# Editing an antibody against an anti-sigma-factor antagonist

A tryptophan sits on a helix of this Streptomyces anti-sigma-factor antagonist, one turn from a tyrosine and a leucine. Together they offer a hydrophobic patch, with aspartates and glutamines nearby as polar partners.

The target sequence, possibly one domain of the protein: MISAVPSPDDAEPPAAVPVVAEFERSGCWVVQAQGALDSDTVDPLYLAMWQAAACHDVVVLDAGAVTFGDSSFLGLLIQVHQQTRLRIAAPGTALRRLFSMAGVDAVLECHPTLEEALAAPR

The starting antibody Fv: VH: QVQLVQSGAEVKKPGASVKVSCKASGYTFTDYTIHWVRQAPGQGLEWMGYINIKRDLISYHQNFKDRVTMTRDTSISTAYMELSRLRSDDTAVYYCARAGSNPKTGFFADIWGQGTTVTVSS VL: DIVMSQSPSSLSASVGDRVTITCKSSQSLLFPFNKKYALAWYQQKPGKSPKLLIYWASTRESGVPDRFSGSGSGTDFTLTISSLQPEDFATYYCQQNYFFFTFGQGTKLEIK

Every structure and change in binding described here is predicted, not measured. Numbering runs sequentially along each chain. Antibody residues are marked VH or VL, and unmarked residues belong to the target. Each design is built from, and compared with, the best so far, called the reference.

## Tryptophan in place of VH Asn102, leucine in place of VH Pro103, asparagine in place of VL Phe33

All three original residues cover the hydrophobic patch: VH Asn102 touches Trp50, VH Pro103 touches Tyr46 and Trp50, and VL Phe33 meets Tyr46 and Leu47.

The design ranks far lower. It has no reliably placed complex, so contacts cannot explain the drop.

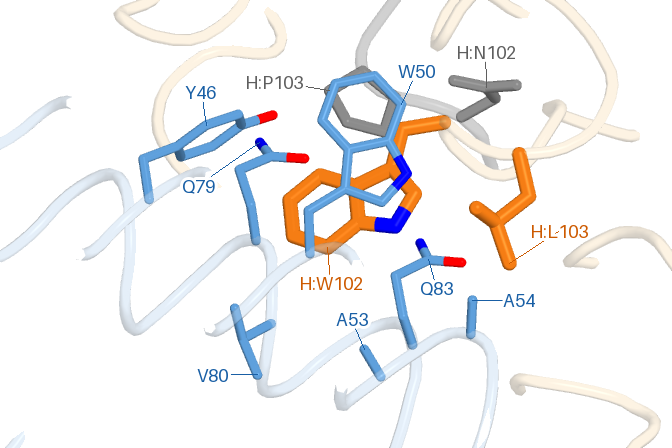
Tryptophan and leucine in place of VH Asn102 and VH Pro103 near Tyr46 and Trp50, with old side chains gray, new ones orange and target residues blue. Each close-up shows one of several predicted models, with close polar atoms joined by dashes; the description keeps to bonds found in a majority of the models.

## Glutamine in place of VH Tyr50, serine in place of VL Pro32, tyrosine in place of VL Phe33

VH Tyr50 rests against Gln82, VL Pro32 against Val42, and VL Phe33 against Tyr46 and Leu47.

This combination ranks higher and becomes the reference. VH Gln50 hydrogen-bonds to both the backbone and side chain of Gln82, VL Ser32 touches Tyr46, and VL Tyr33 keeps the old ring's partners. The new bonds may help, though this design alone cannot separate the edits.

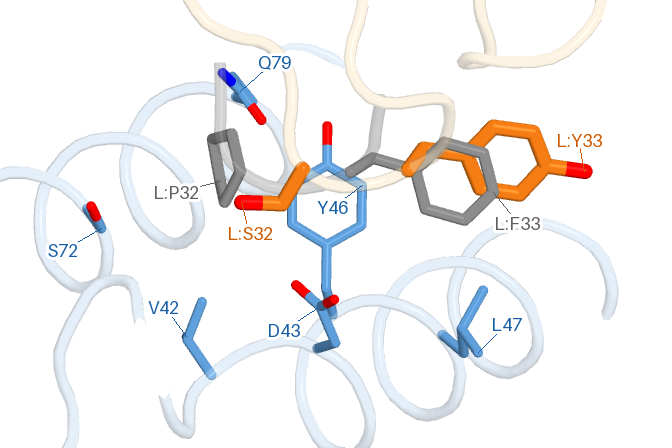
Serine and tyrosine in place of VL Pro32 and VL Phe33, with Val42, Tyr46 and Leu47.

## Leucine in place of VH Arg55

The arginine forms a salt bridge with Asp57, touches Thr84 and hydrogen-bonds to the backbones of Ala53, His56 and Gln83.

Leucine ranks far lower. It touches Asp57 and Thr84, and its backbone bonds to Arg85, but that probably cannot make up for the lost charge and side-chain hydrogen bonds.

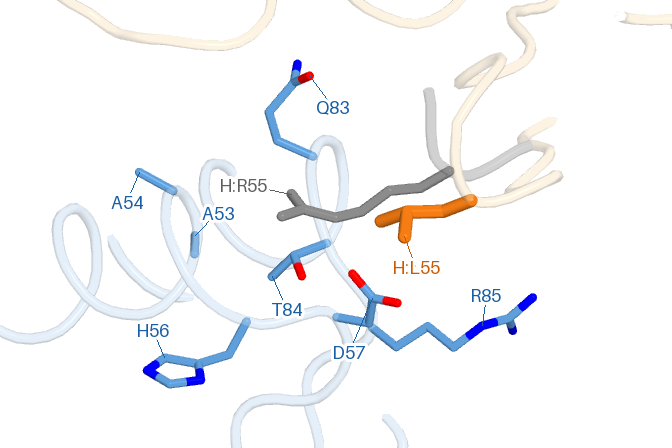
Leucine in place of VH Arg55, with Asp57, Thr84 and Arg85.

## Valine in place of VL Phe99

This CDR-L3 phenylalanine lies against Gly75 and Ile78.

Valine ranks higher and is carried forward. It keeps both contacts, while VH Thr33 gains a hydrogen bond to Gln83. A compact hydrophobic group may let the antibody settle better against this helix.

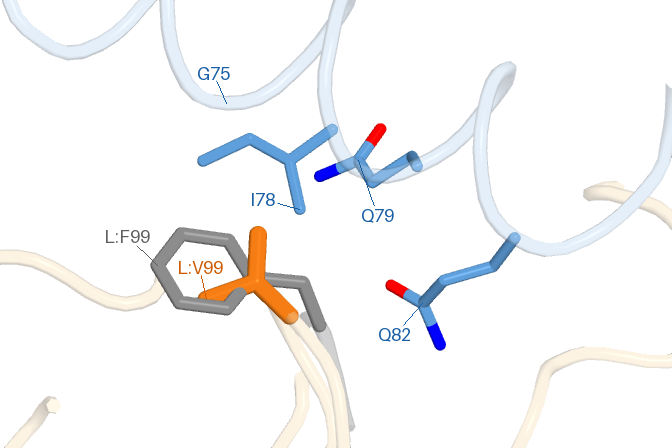
Valine in place of VL Phe99, with Gly75 and Ile78.

## Histidine in place of VL Tyr98

The tyrosine covers Gly75, and its backbone hydrogen-bonds to Gln79.

With histidine, the design ranks far lower. Both contacts survive and a bond to the Ser71 backbone appears, so local contacts do not explain the result. Farther off, hydrogen bonds around Gln82 and Gln83 rearrange, which may contribute.

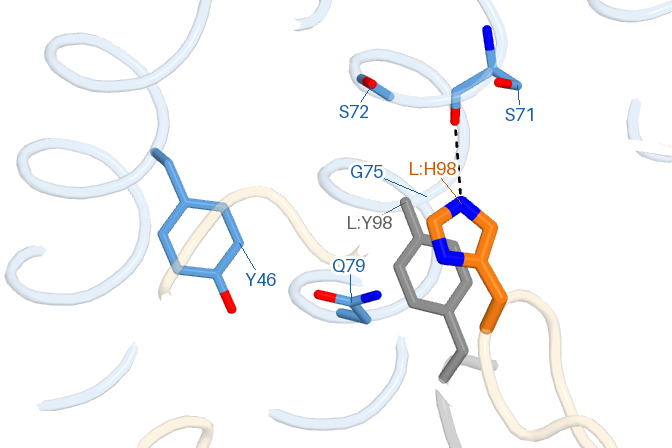
Histidine in place of VL Tyr98, with Ser71, Gly75 and Gln79.

## Aspartate in place of VL Phe31, histidine in place of VL Tyr33

In the reference, VL Phe31 touches Gln79 and VL Tyr33 touches Leu47.

The pair ranks higher, and both edits stay. VL Asp31 hydrogen-bonds to Tyr46, while VL His33 bonds to Asp43 and lies against Tyr46 and Leu47. These polar contacts at the rim of the patch plausibly outweigh the loss of a salt bridge between VL Lys35 and Asp43.

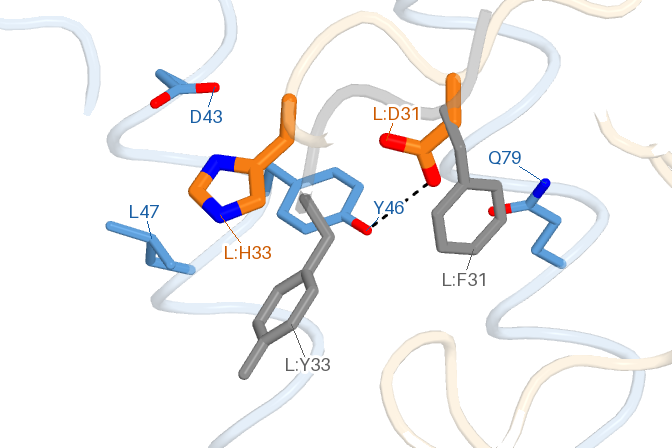
Aspartate and histidine in place of VL Phe31 and VL Tyr33, with Asp43, Tyr46 and Leu47.

## Glutamate in place of VH Gly100, leucine in place of both VL His33 and VL Tyr98

VH Gly100 only grazes Gln83. VL His33 bonds to Asp43, and VL Tyr98 covers Gly75 while bonding to Ser71 and Gln79.

The result ranks far lower, and the antibody shifts position. The glutamate finds no lasting partner, and the leucines keep some packing but lose those hydrogen bonds. Any of the three edits could be responsible.

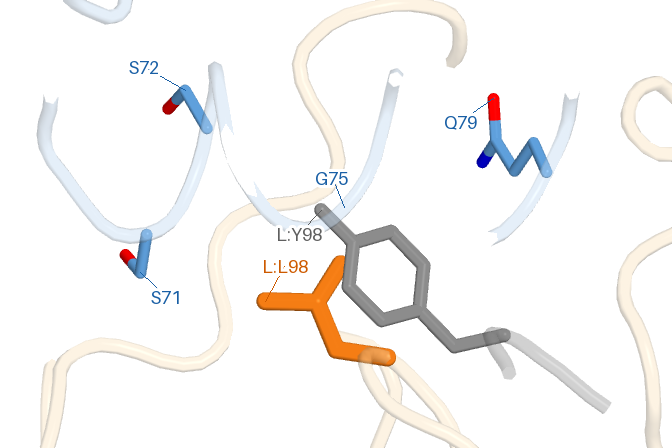
Leucine in place of VL Tyr98, with Ser71, Gly75 and Gln79.

## Glycine in place of VH Leu57, phenylalanine in place of VL Asp31, histidine in place of VL Tyr98

VH Leu57 leans on Gln83 and Thr84, VL Asp31 bonds to Tyr46, and VL Tyr98 spans Ser71, Gly75 and Gln79.

This design ranks far lower, with no dependable structure to interpret. The histidine is a suspect, given its earlier result alone.

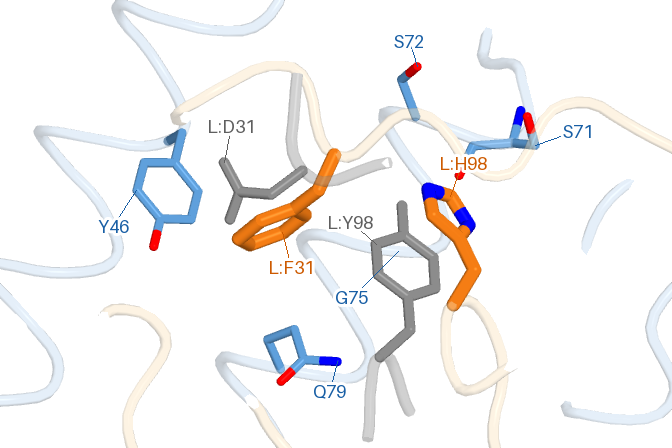
Histidine and phenylalanine in place of VL Tyr98 and VL Asp31, with Tyr46, Gly75 and Gln79.

## Serine in place of VH Thr33, glutamine in place of both VH Asn52 and VH Arg55

All three original residues hydrogen-bond to Gln83, and the arginine also pairs with Asp57.

Together the edits rank far lower, and the antibody's placement is uncertain. Removing the charge while reshaping Gln83's partners is a possible cause.

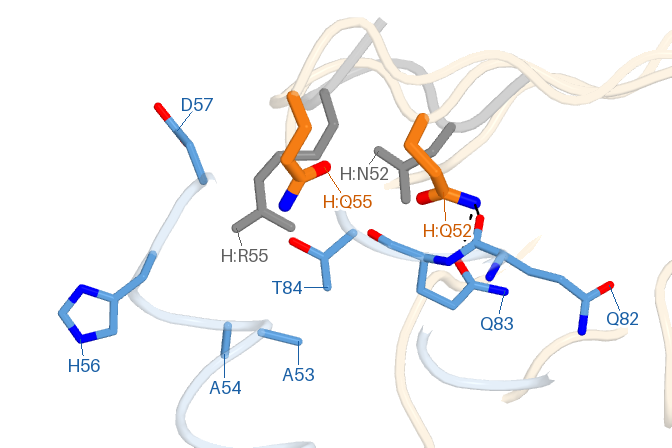
Glutamines in place of VH Asn52 and VH Arg55, with Asp57 and Gln83.

## Histidine in place of VH Arg55, lysine in place of VL Val99

The arginine holds Asp57, Thr84 and three backbone sites, while the valine touches Ile78.

The design ranks far lower. VH His55 hydrogen-bonds to Ala53, Asp57 and Arg85 but forms no salt bridge, and VL Lys99 brings a charge beside hydrophobic Ile78. Either could be costly.

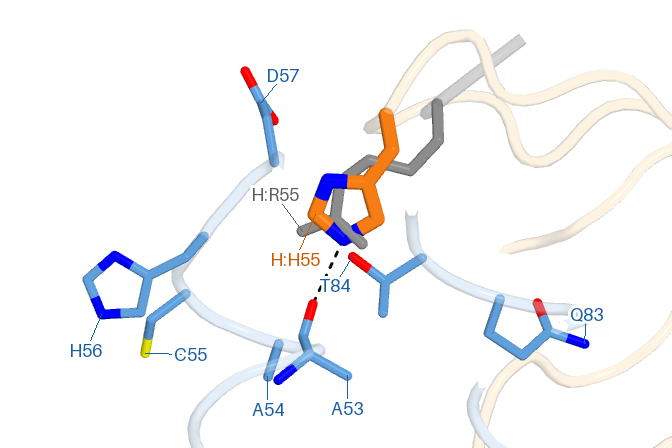
Histidine in place of VH Arg55, with Ala53, Asp57 and Thr84.

## Glutamine in place of VL His33

The histidine bonds to Asp43 and nestles against Tyr46 and Leu47.

Glutamine ranks far lower. It makes no persistent target contact, and its neighbours VL Asp31 and VL Ser32 lose packing. Polarity alone seems insufficient here: a ring probably helps seat the loop.

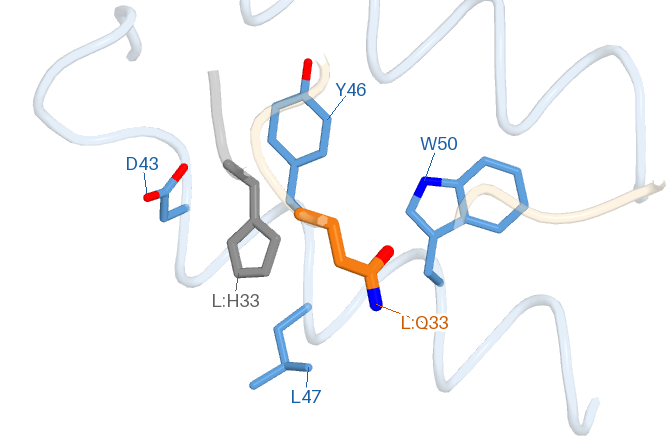
Glutamine in place of VL His33, with Asp43, Tyr46 and Leu47.

## Glutamine in place of VL Val99

The valine's one partner is Ile78.

This edit ranks lower. Glutamine still reaches Ile78, but hydrogen bonds elsewhere to Tyr46 and the Gln82 backbone disappear. A polar amide is likely a poorer match for isoleucine than valine is.

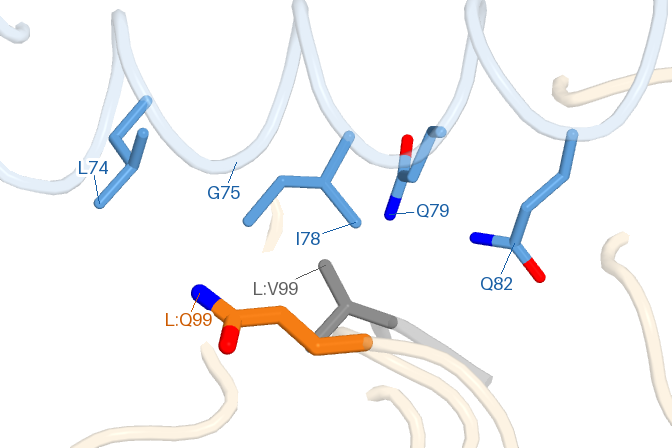
Glutamine in place of VL Val99, with Ile78 and Gln82.

## Tyrosine in place of VH Gln50

This edit restores the starting residue where glutamine bonds to the backbone and side chain of Gln82.

The reversal ranks far lower. Tyrosine touches Gln82 without either bond. With this position tested alone, the case that glutamine's hydrogen bonds matter becomes stronger.

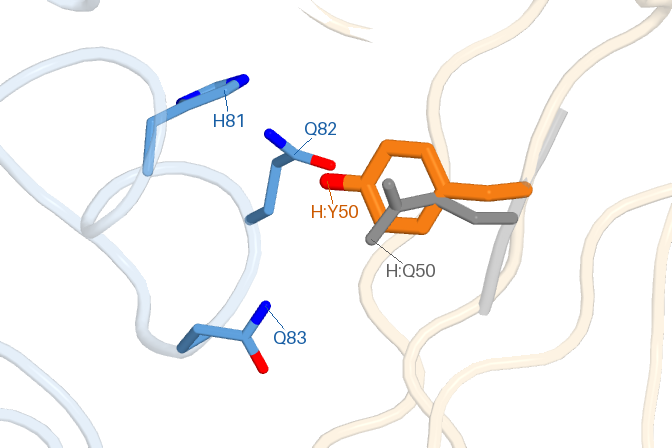
Tyrosine in place of VH Gln50, with His81, Gln82 and Gln83.

## Tyrosine in place of VH Phe107, threonine in place of VL Ser32

VH Phe107 contacts Trp50 and Gln79, and VL Ser32 sits against Ser39.

These small additions rank far lower. VL Thr32 keeps its contact, while VH Tyr107 keeps Trp50 but loses Gln79, and bonds around Gln82 and Gln83 rearrange. The extra hydroxyl or methyl group may disturb the fit.

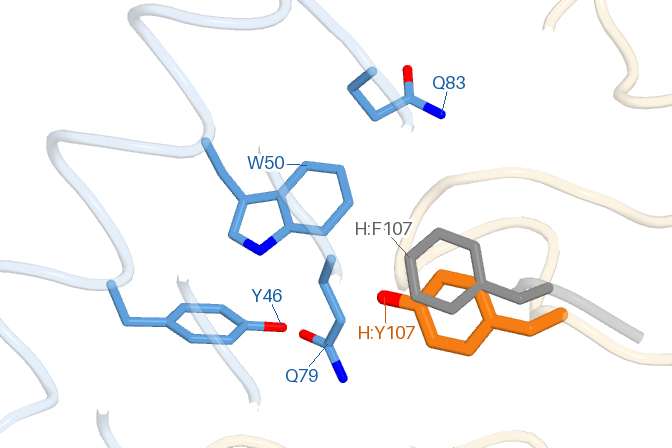
Tyrosine in place of VH Phe107, with Trp50 and Gln79.

## Tyrosine in place of VH Leu57

The leucine rests on Gln83 and Thr84.

Tyrosine ranks lower. It bonds to His81 and touches Gln82 through Arg85, but VH Gln50 loses its bond to the Gln82 side chain and VH Asn52 its packing against Gln83. The larger ring may gain contacts at the expense of more useful ones.

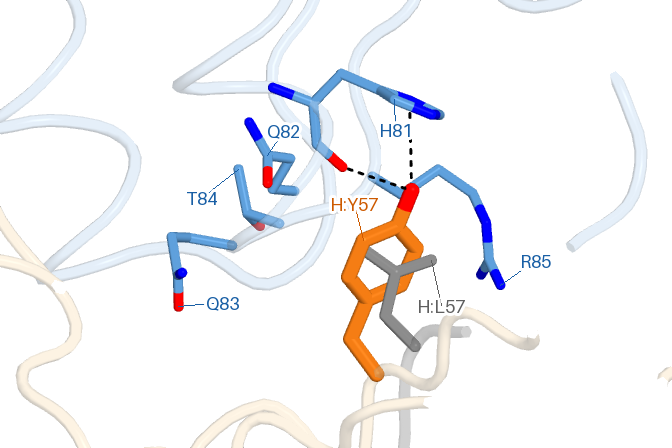
Tyrosine in place of VH Leu57, with His81 through Arg85.

## The resulting antibody

The best design carries VH Gln50 with VL Asp31, VL Ser32, VL His33 and VL Val99. It ranks far higher than the start, and its interface is predicted with confidence.

Its sequence: VH: QVQLVQSGAEVKKPGASVKVSCKASGYTFTDYTIHWVRQAPGQGLEWMGQINIKRDLISYHQNFKDRVTMTRDTSISTAYMELSRLRSDDTAVYYCARAGSNPKTGFFADIWGQGTTVTVSS VL: DIVMSQSPSSLSASVGDRVTITCKSSQSLLDSHNKKYALAWYQQKPGKSPKLLIYWASTRESGVPDRFSGSGSGTDFTLTISSLQPEDFATYYCQQNYVFFTFGQGTKLEIK

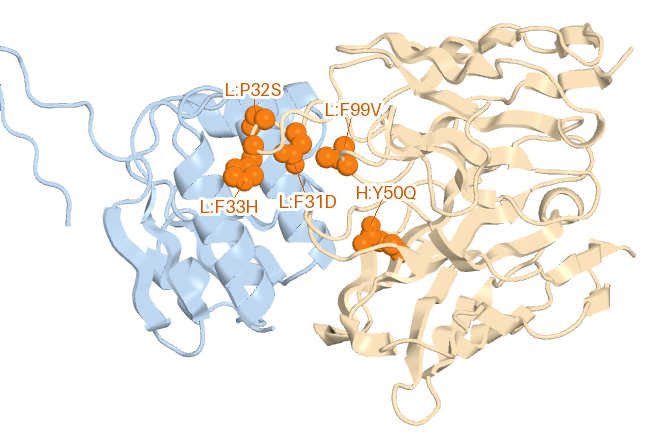
The whole final complex, with the target pale blue, the antibody pale orange and side chains that differ from the start as orange spheres.

## What this target wants from a binder

The predictions favor a polar network around Gln82 and Gln83, supplied by VH Gln50, VH Asn52 and VH Thr33. Beside it, the long, charged VH Arg55 reaches both Asp57 and nearby backbone.

On the hydrophobic patch, VH Pro103 and VH Phe107 cover Trp50. At its rim, the predictions favor a hydrogen-bonding ring, VL His33, accompanied by VL Asp31 facing Tyr46. Along the other helix, they favor VL Tyr98 over Gly75 and the small, hydrophobic VL Val99 against Ile78.

They argue against removing the charge of VH Arg55, putting tyrosine in place of VH Gln50 or VH Leu57, histidine in place of VL Tyr98, or glutamine in place of VL His33 or VL Val99. Extra contacts do not guarantee better predicted binding, especially when they disturb the network around the target's glutamines.